Antibody Fv mutants against a bacterial Rho-binding antiterminator

Target, the Rho-binding antiterminator: MKIIKTKTLPYKPVSCSFHDELESLAVRQTSVEIIHRVESGDQNCIKSKIKDIITKDGAEFLILENDIQIRLDLIISVDGKELVNYC

Starting Fv: VH: EVQLVESGGGVVQPGGSLRLSCVASGFTFSNVHMNWVRQAPGKGLEWVAFVSYDGSKKYYAESVRGRFTISRDDSKNTVFLQMDSLRPEDTAIYYCAKETEHLGGYIDSSTFHHWGQGTLVTVSS VL: QSALTQPASVSGSPGQSITISCTGTTSNIGNYDDVSWYQQHPGKAPKAIIFDATYRLSGISNRFSGSKFGNTASLTISGLQAEDEADYYCAADGDDNTMLFGGGTKVTVL

Predicted starting complex, target first:
């Protein structure tokens, strides 16, 4: 296997309700504002449609426009709605 | 729009050197692993070299290890391939390829998401 | 490292389905879902079509699908069209931080 991993935090599953909302946004294909953490702990903002949610290596990822990916537990908010619970 | 533009190819004698460049645009270069992939005339694809998004990891195909050096300069959105001790079997089109972008610095794919148009390297006497 | 084995050629008639195989080992395909597929038309750079064994990249027709069973990944092209005539490569991680391509499959539309 090509092992090109950066330092990663352990994955914490997101709440079932937050996961359901992300799936709903993916079905609707609405462009949303995503605030997320980067490895340094800082926050970043991207606006994109959500194309899919996939599972890799025991973690879940959003697939965004241009196939950009983000791990779900790094998401702080989507259109101002914050991640509030873990499952 | 993602663009990758390779340059620096040419004709060189065996034992010579060349330095390839690949200038990237349309994505956040510092979030993305970069690769060189080559294709000899009439042949298949062969992975050559890898450099991680932060430059901390570099990997090479066995056929080029010790002769080729990959590097990146994020201030110029550029990845390089220094090719030394060139051999006739290094004759190929050299493609620059970016991997899929992962926000937050996680990389878990060997997918060459976008490719440049390539630069031709010919090693002959 | 281990080579990935693809058939040298596959052909089909317009409107039919064809499947291209990519066979490796337990260590590069069997245990992992990180197989990718690339299309290359003559004189052009390769274009990514499938990643993580089954997922289509943006802009790729839903006529292309990927699957994996055991040590074999497969690319299926349904509704075969003239523009699908190209070379197709699979790729997967090799051992010791390397990457492998299959030998390529020429698809001919009859």

The site spans the target's N-terminal residues, Met1 to Thr6, and a set of strands bearing His36, Ile46, Ile54, Lys56, Phe61 and Ile68 to Ile70, with Glu39 and Asp67 alongside. Numbering is sequential along each chain; antibody residues are marked VH or VL, and unmarked residues are the target's. None of these antibodies has been made or assayed, so all structures and binding effects are computed. Each mutant is built on and compared with the incumbent, the best design so far.

The VH H102S mutation boosts predicted affinity for the target. The histidine in this CDR-H3 position rests against Gln69, which the smaller serine only grazes. Meanwhile VH Tyr106 gains Lys7 and Glu39, and VH Asp108 hydrogen-bonds to the Lys5 backbone, although VH Thr100 leaves Gln69. The benefit may therefore come from the loop resettling. This mutant becomes the incumbent.

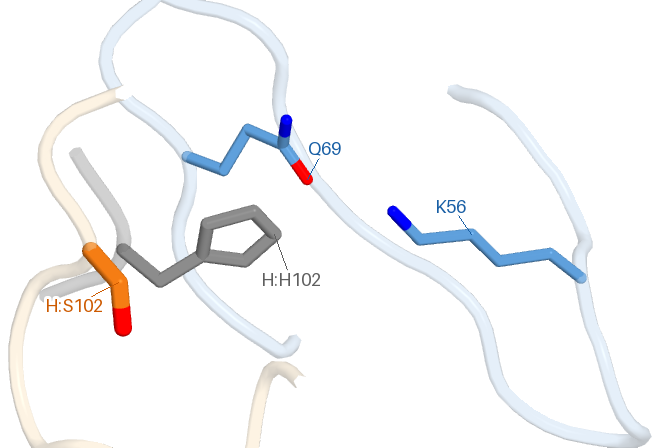
VH H102S near target Lys56 and Gln69, with the old side chain gray, the new one orange and target residues blue. Each close-up shows one of several predicted models, with close polar atoms joined by dashes; the description keeps to bonds found in a majority of the models.

As a result of VH V32T + VH K57N + VH I107T + VL M99F, predicted affinity is lost. VH Ile107 lies against hydrophobic Phe61 and Ile70, whereas the smaller, polar threonine just brushes Lys5. VH Asn57 trades the lysine's packing along Ile4 to Thr6 for a hydrogen bond to the Lys5 backbone. VH 32 stays out of steady contact, and VL 99 keeps Ile3. Reduced packing is a plausible cost, and the mutant is dropped.

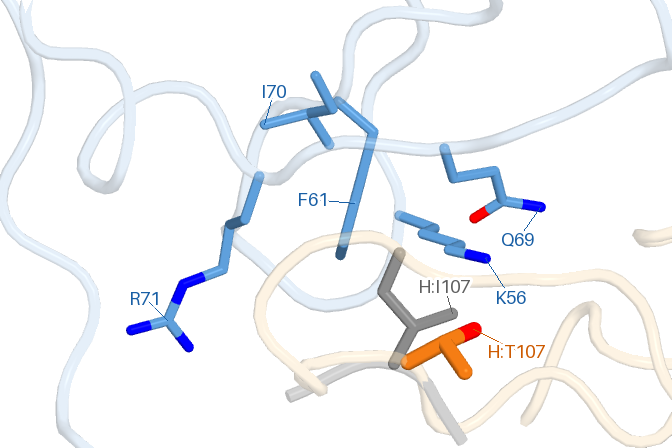
VH I107T with target Phe61, Ile70 and neighboring residues.

Computed against the incumbent, VH K57N + VH I107V comes out strongly negative for binding. VH Asn57 makes the same trade, and VH Val107, though hydrophobic, also gives up Phe61 and Ile70. VH Asp108 lets go of Lys5 too. The pair seems to strip away packing with little in return, but the contacts do not explain why it fares worse than the previous mutant.

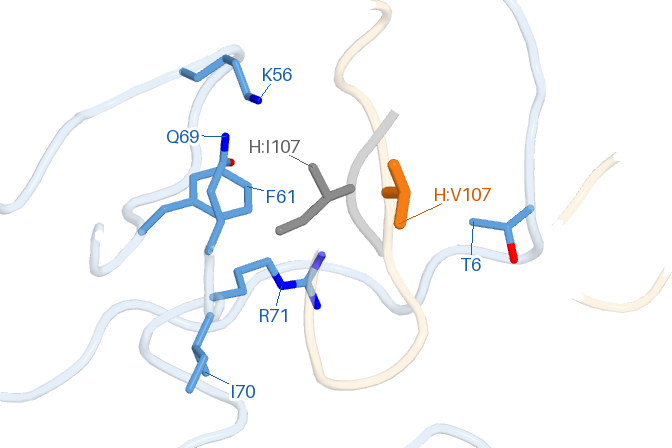
VH I107V with target Thr6, Phe61, Ile70 and nearby residues.

For VH Y53A + VL Y32W + VL D34R + VL S58D, modelled binding is weaker than the incumbent's. Alanine removes the hydrogen bond from VH Tyr53 to Glu39. VL Trp32 keeps Met1 and exchanges Lys2 for Asp57, while VL Arg34 moves that position's salt bridge from Lys2 to Asp57. VL Asp58 pairs with Lys51 but puts a negative charge beside Asp67, to which the serine hydrogen-bonded. That repulsion and the missing tyrosine may outweigh the new charge pairs.

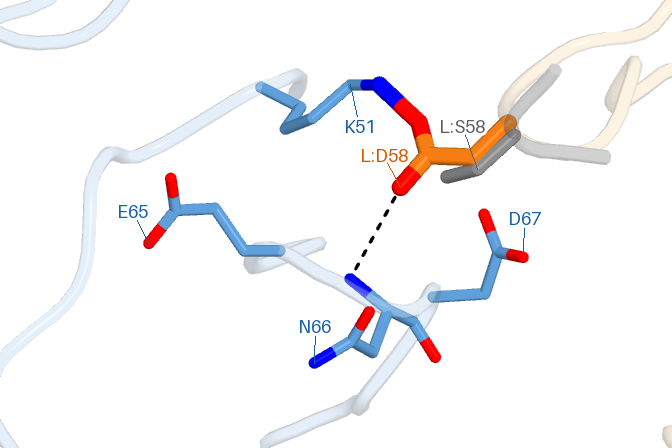
VL S58D with target Lys51, Glu65, Asn66 and Asp67.

The VH D108M + VH S109E + VL L57T + VL N97I combination severely compromises predicted affinity. The mutant cannot be placed reliably on the target, so only the old contacts are informative. VH Asp108 and VH Ser109 hydrogen-bond with the Lys5–Thr6 stretch, VL Asn97 with the Ile4 backbone, and VL Leu57 leans on Asp67. Methionine and isoleucine cannot replace such side-chain hydrogen bonds, which may loosen the hold on the N-terminal segment.

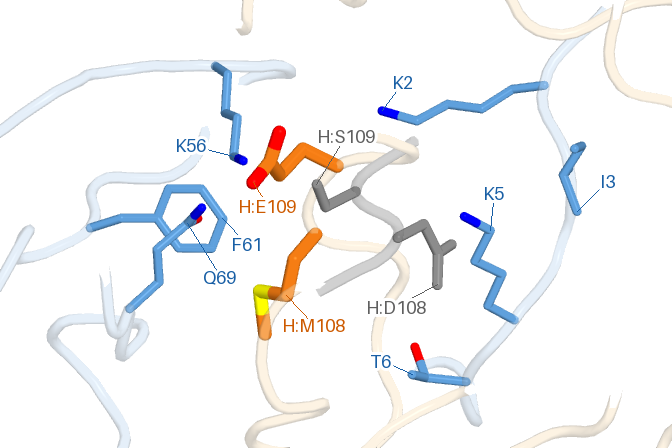
VH D108M + VH S109E laid onto the earlier design's pose, near target Lys5, Thr6, Lys56 and Gln69.

With VH G104L + VH Y106A, much of the expected affinity is lost, and again no dependable pose emerges. In the incumbent, VH Gly104 skims His36 through Glu39 and Leu74, while VH Tyr106 spreads over Lys7, Leu9, Glu39 and Leu74. Leucine may crowd a close approach that glycine allows, and alanine removes a broad aromatic surface. Either could be responsible.

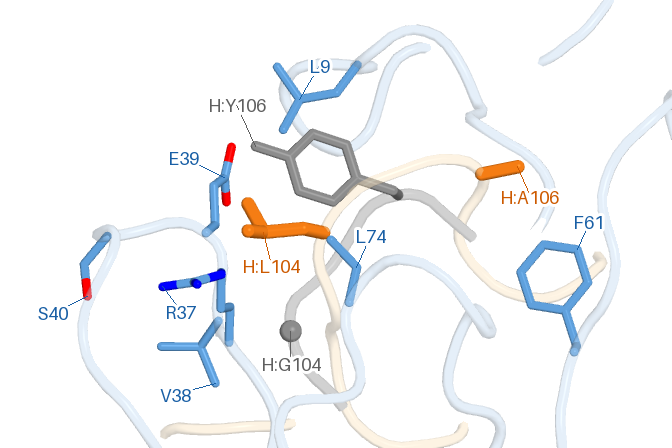
VH G104L + VH Y106A with target Leu9, Arg37 to Ser40, Phe61 and Leu74.

Computed against the incumbent, VH K57N + VH T100I + VL Y32H + VL D96N is positive for binding. VH Ile100 meets Gln69, where the threonine met Asp67. VH Asn57 again bonds to the Lys5 backbone, VL His32 keeps Lys2 but releases Met1, and VL Asn96 removes a charge without making steady contact. Phe61 passes from VH Ile107 to VH Asp108. No swap can be credited alone, though VH K57N is evidently tolerable in this company. All four carry forward.

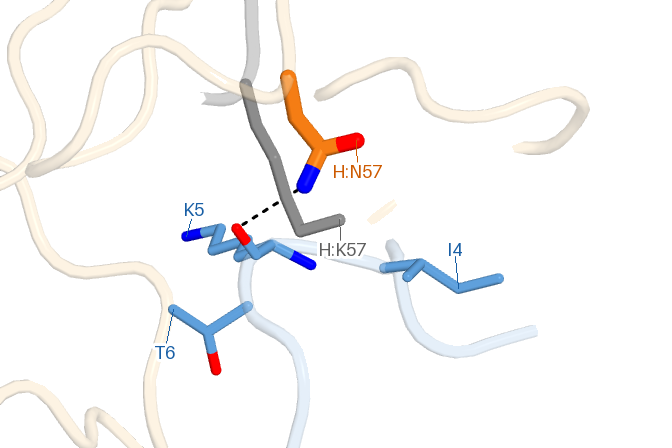
VH K57N beside target Ile4, Lys5 and Thr6.

The VH F50N + VL D34L variant is predicted to bind more weakly than the incumbent. VH 50 touches Lys5 as either residue. VL Leu34 still reaches Lys2 but cannot form the aspartate's salt bridge, and backbone hydrogen bonds to Met1 and Ile3 disappear elsewhere in VL. A looser grip on the N-terminus is a reasonable explanation, despite new VH contacts with Lys5 and Glu39.

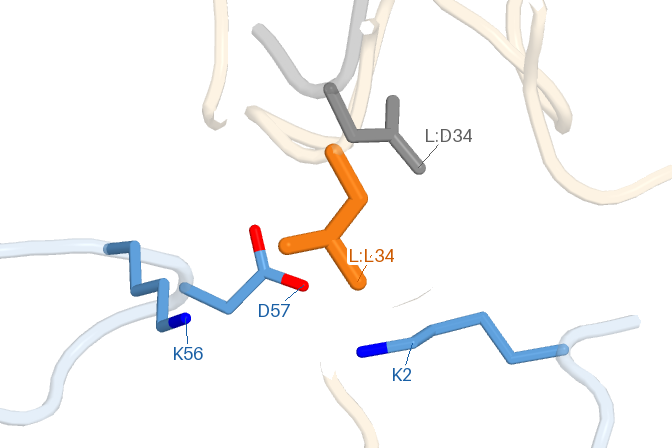
VL D34L with target Lys2, Lys56 and Asp57.

The VH Y53H + VH G104I + VL H32Y + VL S58N set sharply compromises modelled affinity and leaves the pose uncertain. It alters the hydrogen-bond partners of Glu39 (VH Tyr53) and Asp67 (VL Ser58), and restores the starting tyrosine at VL 32, beside Lys2. It also puts bulk at VH Gly104, close to His36 through Val38. This second setback involving that glycine suggests limited room, although other swaps accompany it both times.

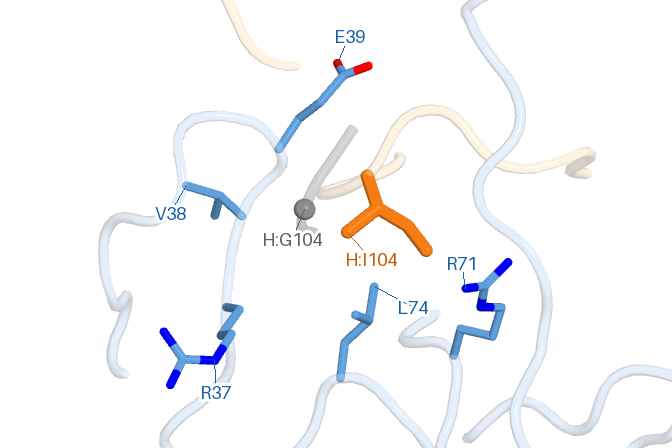
VH G104I with target Arg37, Val38, Glu39, Arg71 and Leu74.

As a result of VH E101F + VH Y106L, predicted affinity falls steeply, with no trustworthy placement of the antibody. In the incumbent, VH Glu101 lies against Ile68 and pairs backbone to backbone with Gln69, while VH Tyr106 contacts Thr8, Phe61 and Arg71. Phenylalanine could disturb that pairing, and leucine lacks the tyrosine's flat ring and reach.

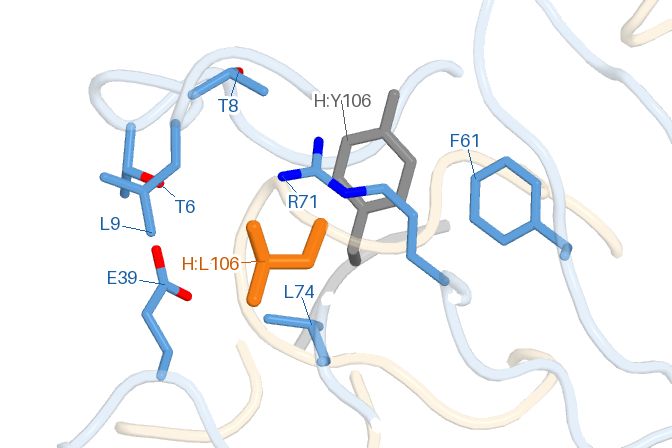
VH Y106L with target Thr8, Phe61, Arg71 and surrounding residues.

Set against the incumbent, VH S52R + VH S109Y + VL F51Y + VL R56K computes as negative for binding. VH Arg52 adds a salt bridge to Glu39 and a hydrogen bond to the Lys5 backbone. Both new tyrosines hydrogen-bond to Gln69, VH Tyr109 also meets Lys56, and VL 56 has no steady partner either way. VH Asn57 loses its Lys5 bond and VH Asp108 leaves Phe61, but the contacts do not readily explain the decline.

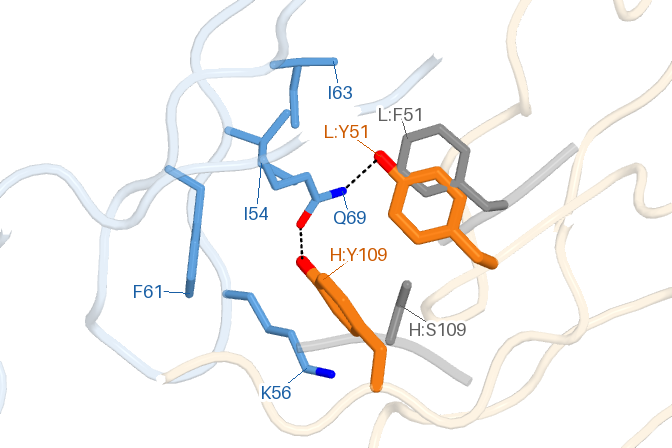
VH S109Y + VL F51Y with target Ile54, Lys56, Phe61, Ile63 and Gln69.

For VH S102Y + VH I107V, predicted binding is stronger than the incumbent's. Where serine only grazed Gln69, VH Tyr102 lies against Lys56, Phe61 and Gln69 and hydrogen-bonds to Lys56, while VH Asp108 leaves Phe61. An aromatic ring with a polar tip suits this mixed surface, and probably drives the gain. VH Ile107 has no steady contact in this incumbent, so valine may sacrifice less than it did earlier. Both swaps are kept.

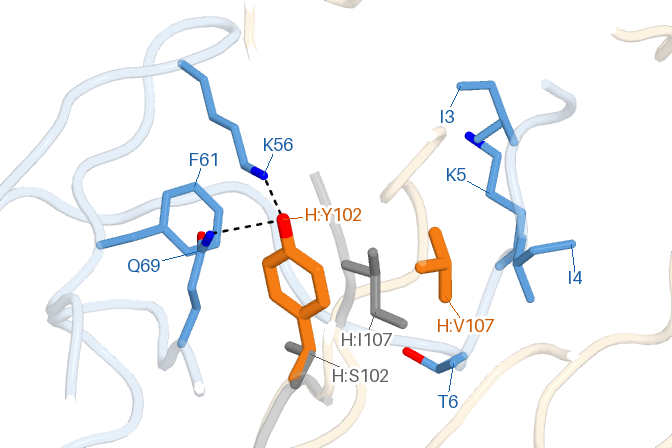
VH S102Y + VH I107V with target Lys5, Thr6, Lys56, Phe61 and Gln69.

The VH S52N + VH Y53D + VH F112Y + VL Y55L combination greatly compromises computed affinity. VH Asp53 loses the tyrosine's contact with Thr6 and its hydrogen bond to Glu39, an acid that aspartate would tend to repel. VL Leu55 keeps Ile54, VH Asn52 hardly reaches Lys5, and VH 112 remains without steady contact. VH Y53D is the likeliest cause, though it is not isolated.

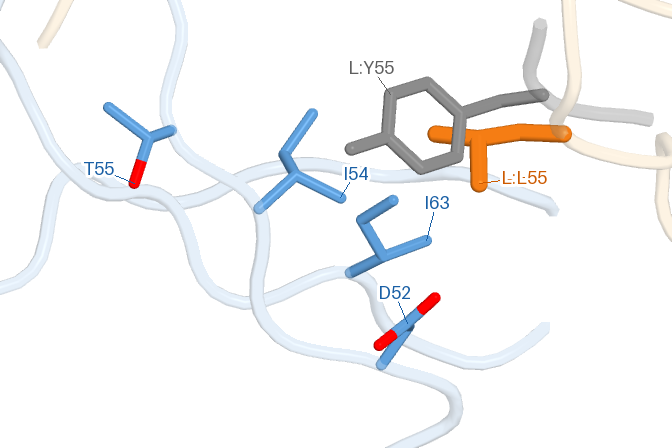
VL Y55L with target Asp52, Ile54, Thr55 and Ile63.

With VH F50H + VH N57D + VL S58P + VL M99S, expected affinity is lost by a wide margin and the pose is unresolved. Of the replaced residues, only VL Ser58 has firm target contacts, hydrogen-bonding to Asp67 through both backbone and side chain. Proline has neither an amide hydrogen nor a hydroxyl to offer. The other swaps could also act indirectly, by reshaping the antibody.

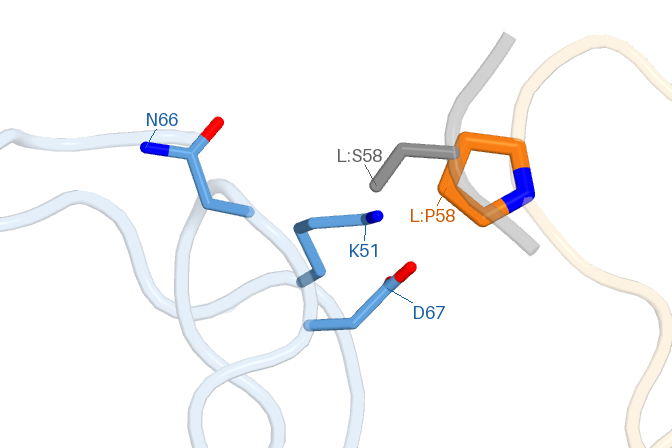
VL S58P with target Lys51, Asn66 and Asp67.

Computed against the incumbent, VL D52T is about flat for binding. Threonine still touches Lys56 but gives up the salt bridge, and VH Tyr102 also parts from that lysine. New interactions may compensate: VH Glu99 pairs with Lys2, VH Gly104 bonds to the Glu39 backbone, and VH Asp108 to that of Ile4. The incumbent stays.

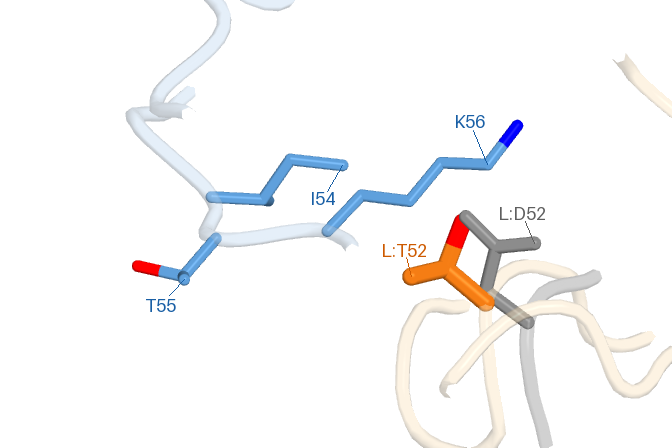
VL D52T with target Ile54, Thr55 and Lys56.

The best design overall carries VH K57N + VH T100I + VH H102Y + VH I107V + VL Y32H + VL D96N relative to the start. It is predicted to bind far better than the starting Fv, with moderate confidence in the modelled interface.

Final Fv: VH: EVQLVESGGGVVQPGGSLRLSCVASGFTFSNVHMNWVRQAPGKGLEWVAFVSYDGSNKYYAESVRGRFTISRDDSKNTVFLQMDSLRPEDTAIYYCAKEIEYLGGYVDSSTFHHWGQGTLVTVSS VL: QSALTQPASVSGSPGQSITISCTGTTSNIGNHDDVSWYQQHPGKAPKAIIFDATYRLSGISNRFSGSKFGNTASLTISGLQAEDEADYYCAADGDNNTMLFGGGTKVTVL

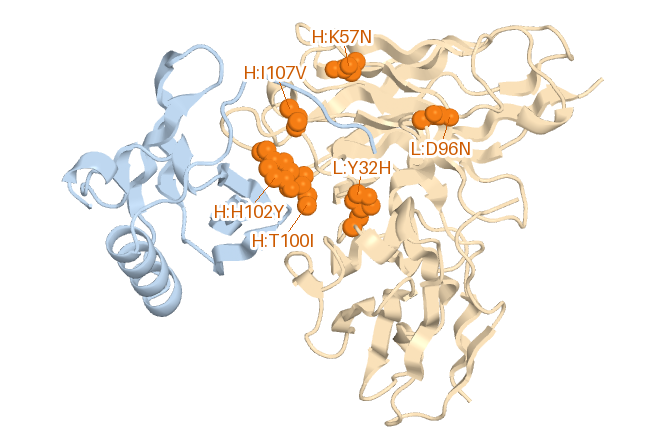
The final complex, with the target pale blue, the antibody pale orange and side chains that differ from the start as orange spheres.

The predictions favor a CDR-H3 that pairs its backbone with Gln69 through VH Glu101 and VH Leu103, with that leucine, never varied here, set among His36, Ile46, Ile68 and Ile70. Beside it, they favor hydrophobic isoleucine at VH 100 and tyrosine at VH 102, spanning Lys56, Phe61 and Gln69. At the edges, VH Tyr53 hydrogen-bonds to Glu39, VL Ser58 and VH His113 do the same for Asp67, and aromatic VL Phe51 and VL Tyr55 cover Ile54. The salt bridge from VL Asp52 to Lys56 appears dispensable.

They disfavor bulk at VH Gly104, smaller side chains at VH Tyr53 or VH Tyr106, replacing VL Ser58, and acids beside Glu39 or Asp67. These cautions all rest on mutants with several swaps. Extra polar contacts alone are no guarantee of better predicted binding.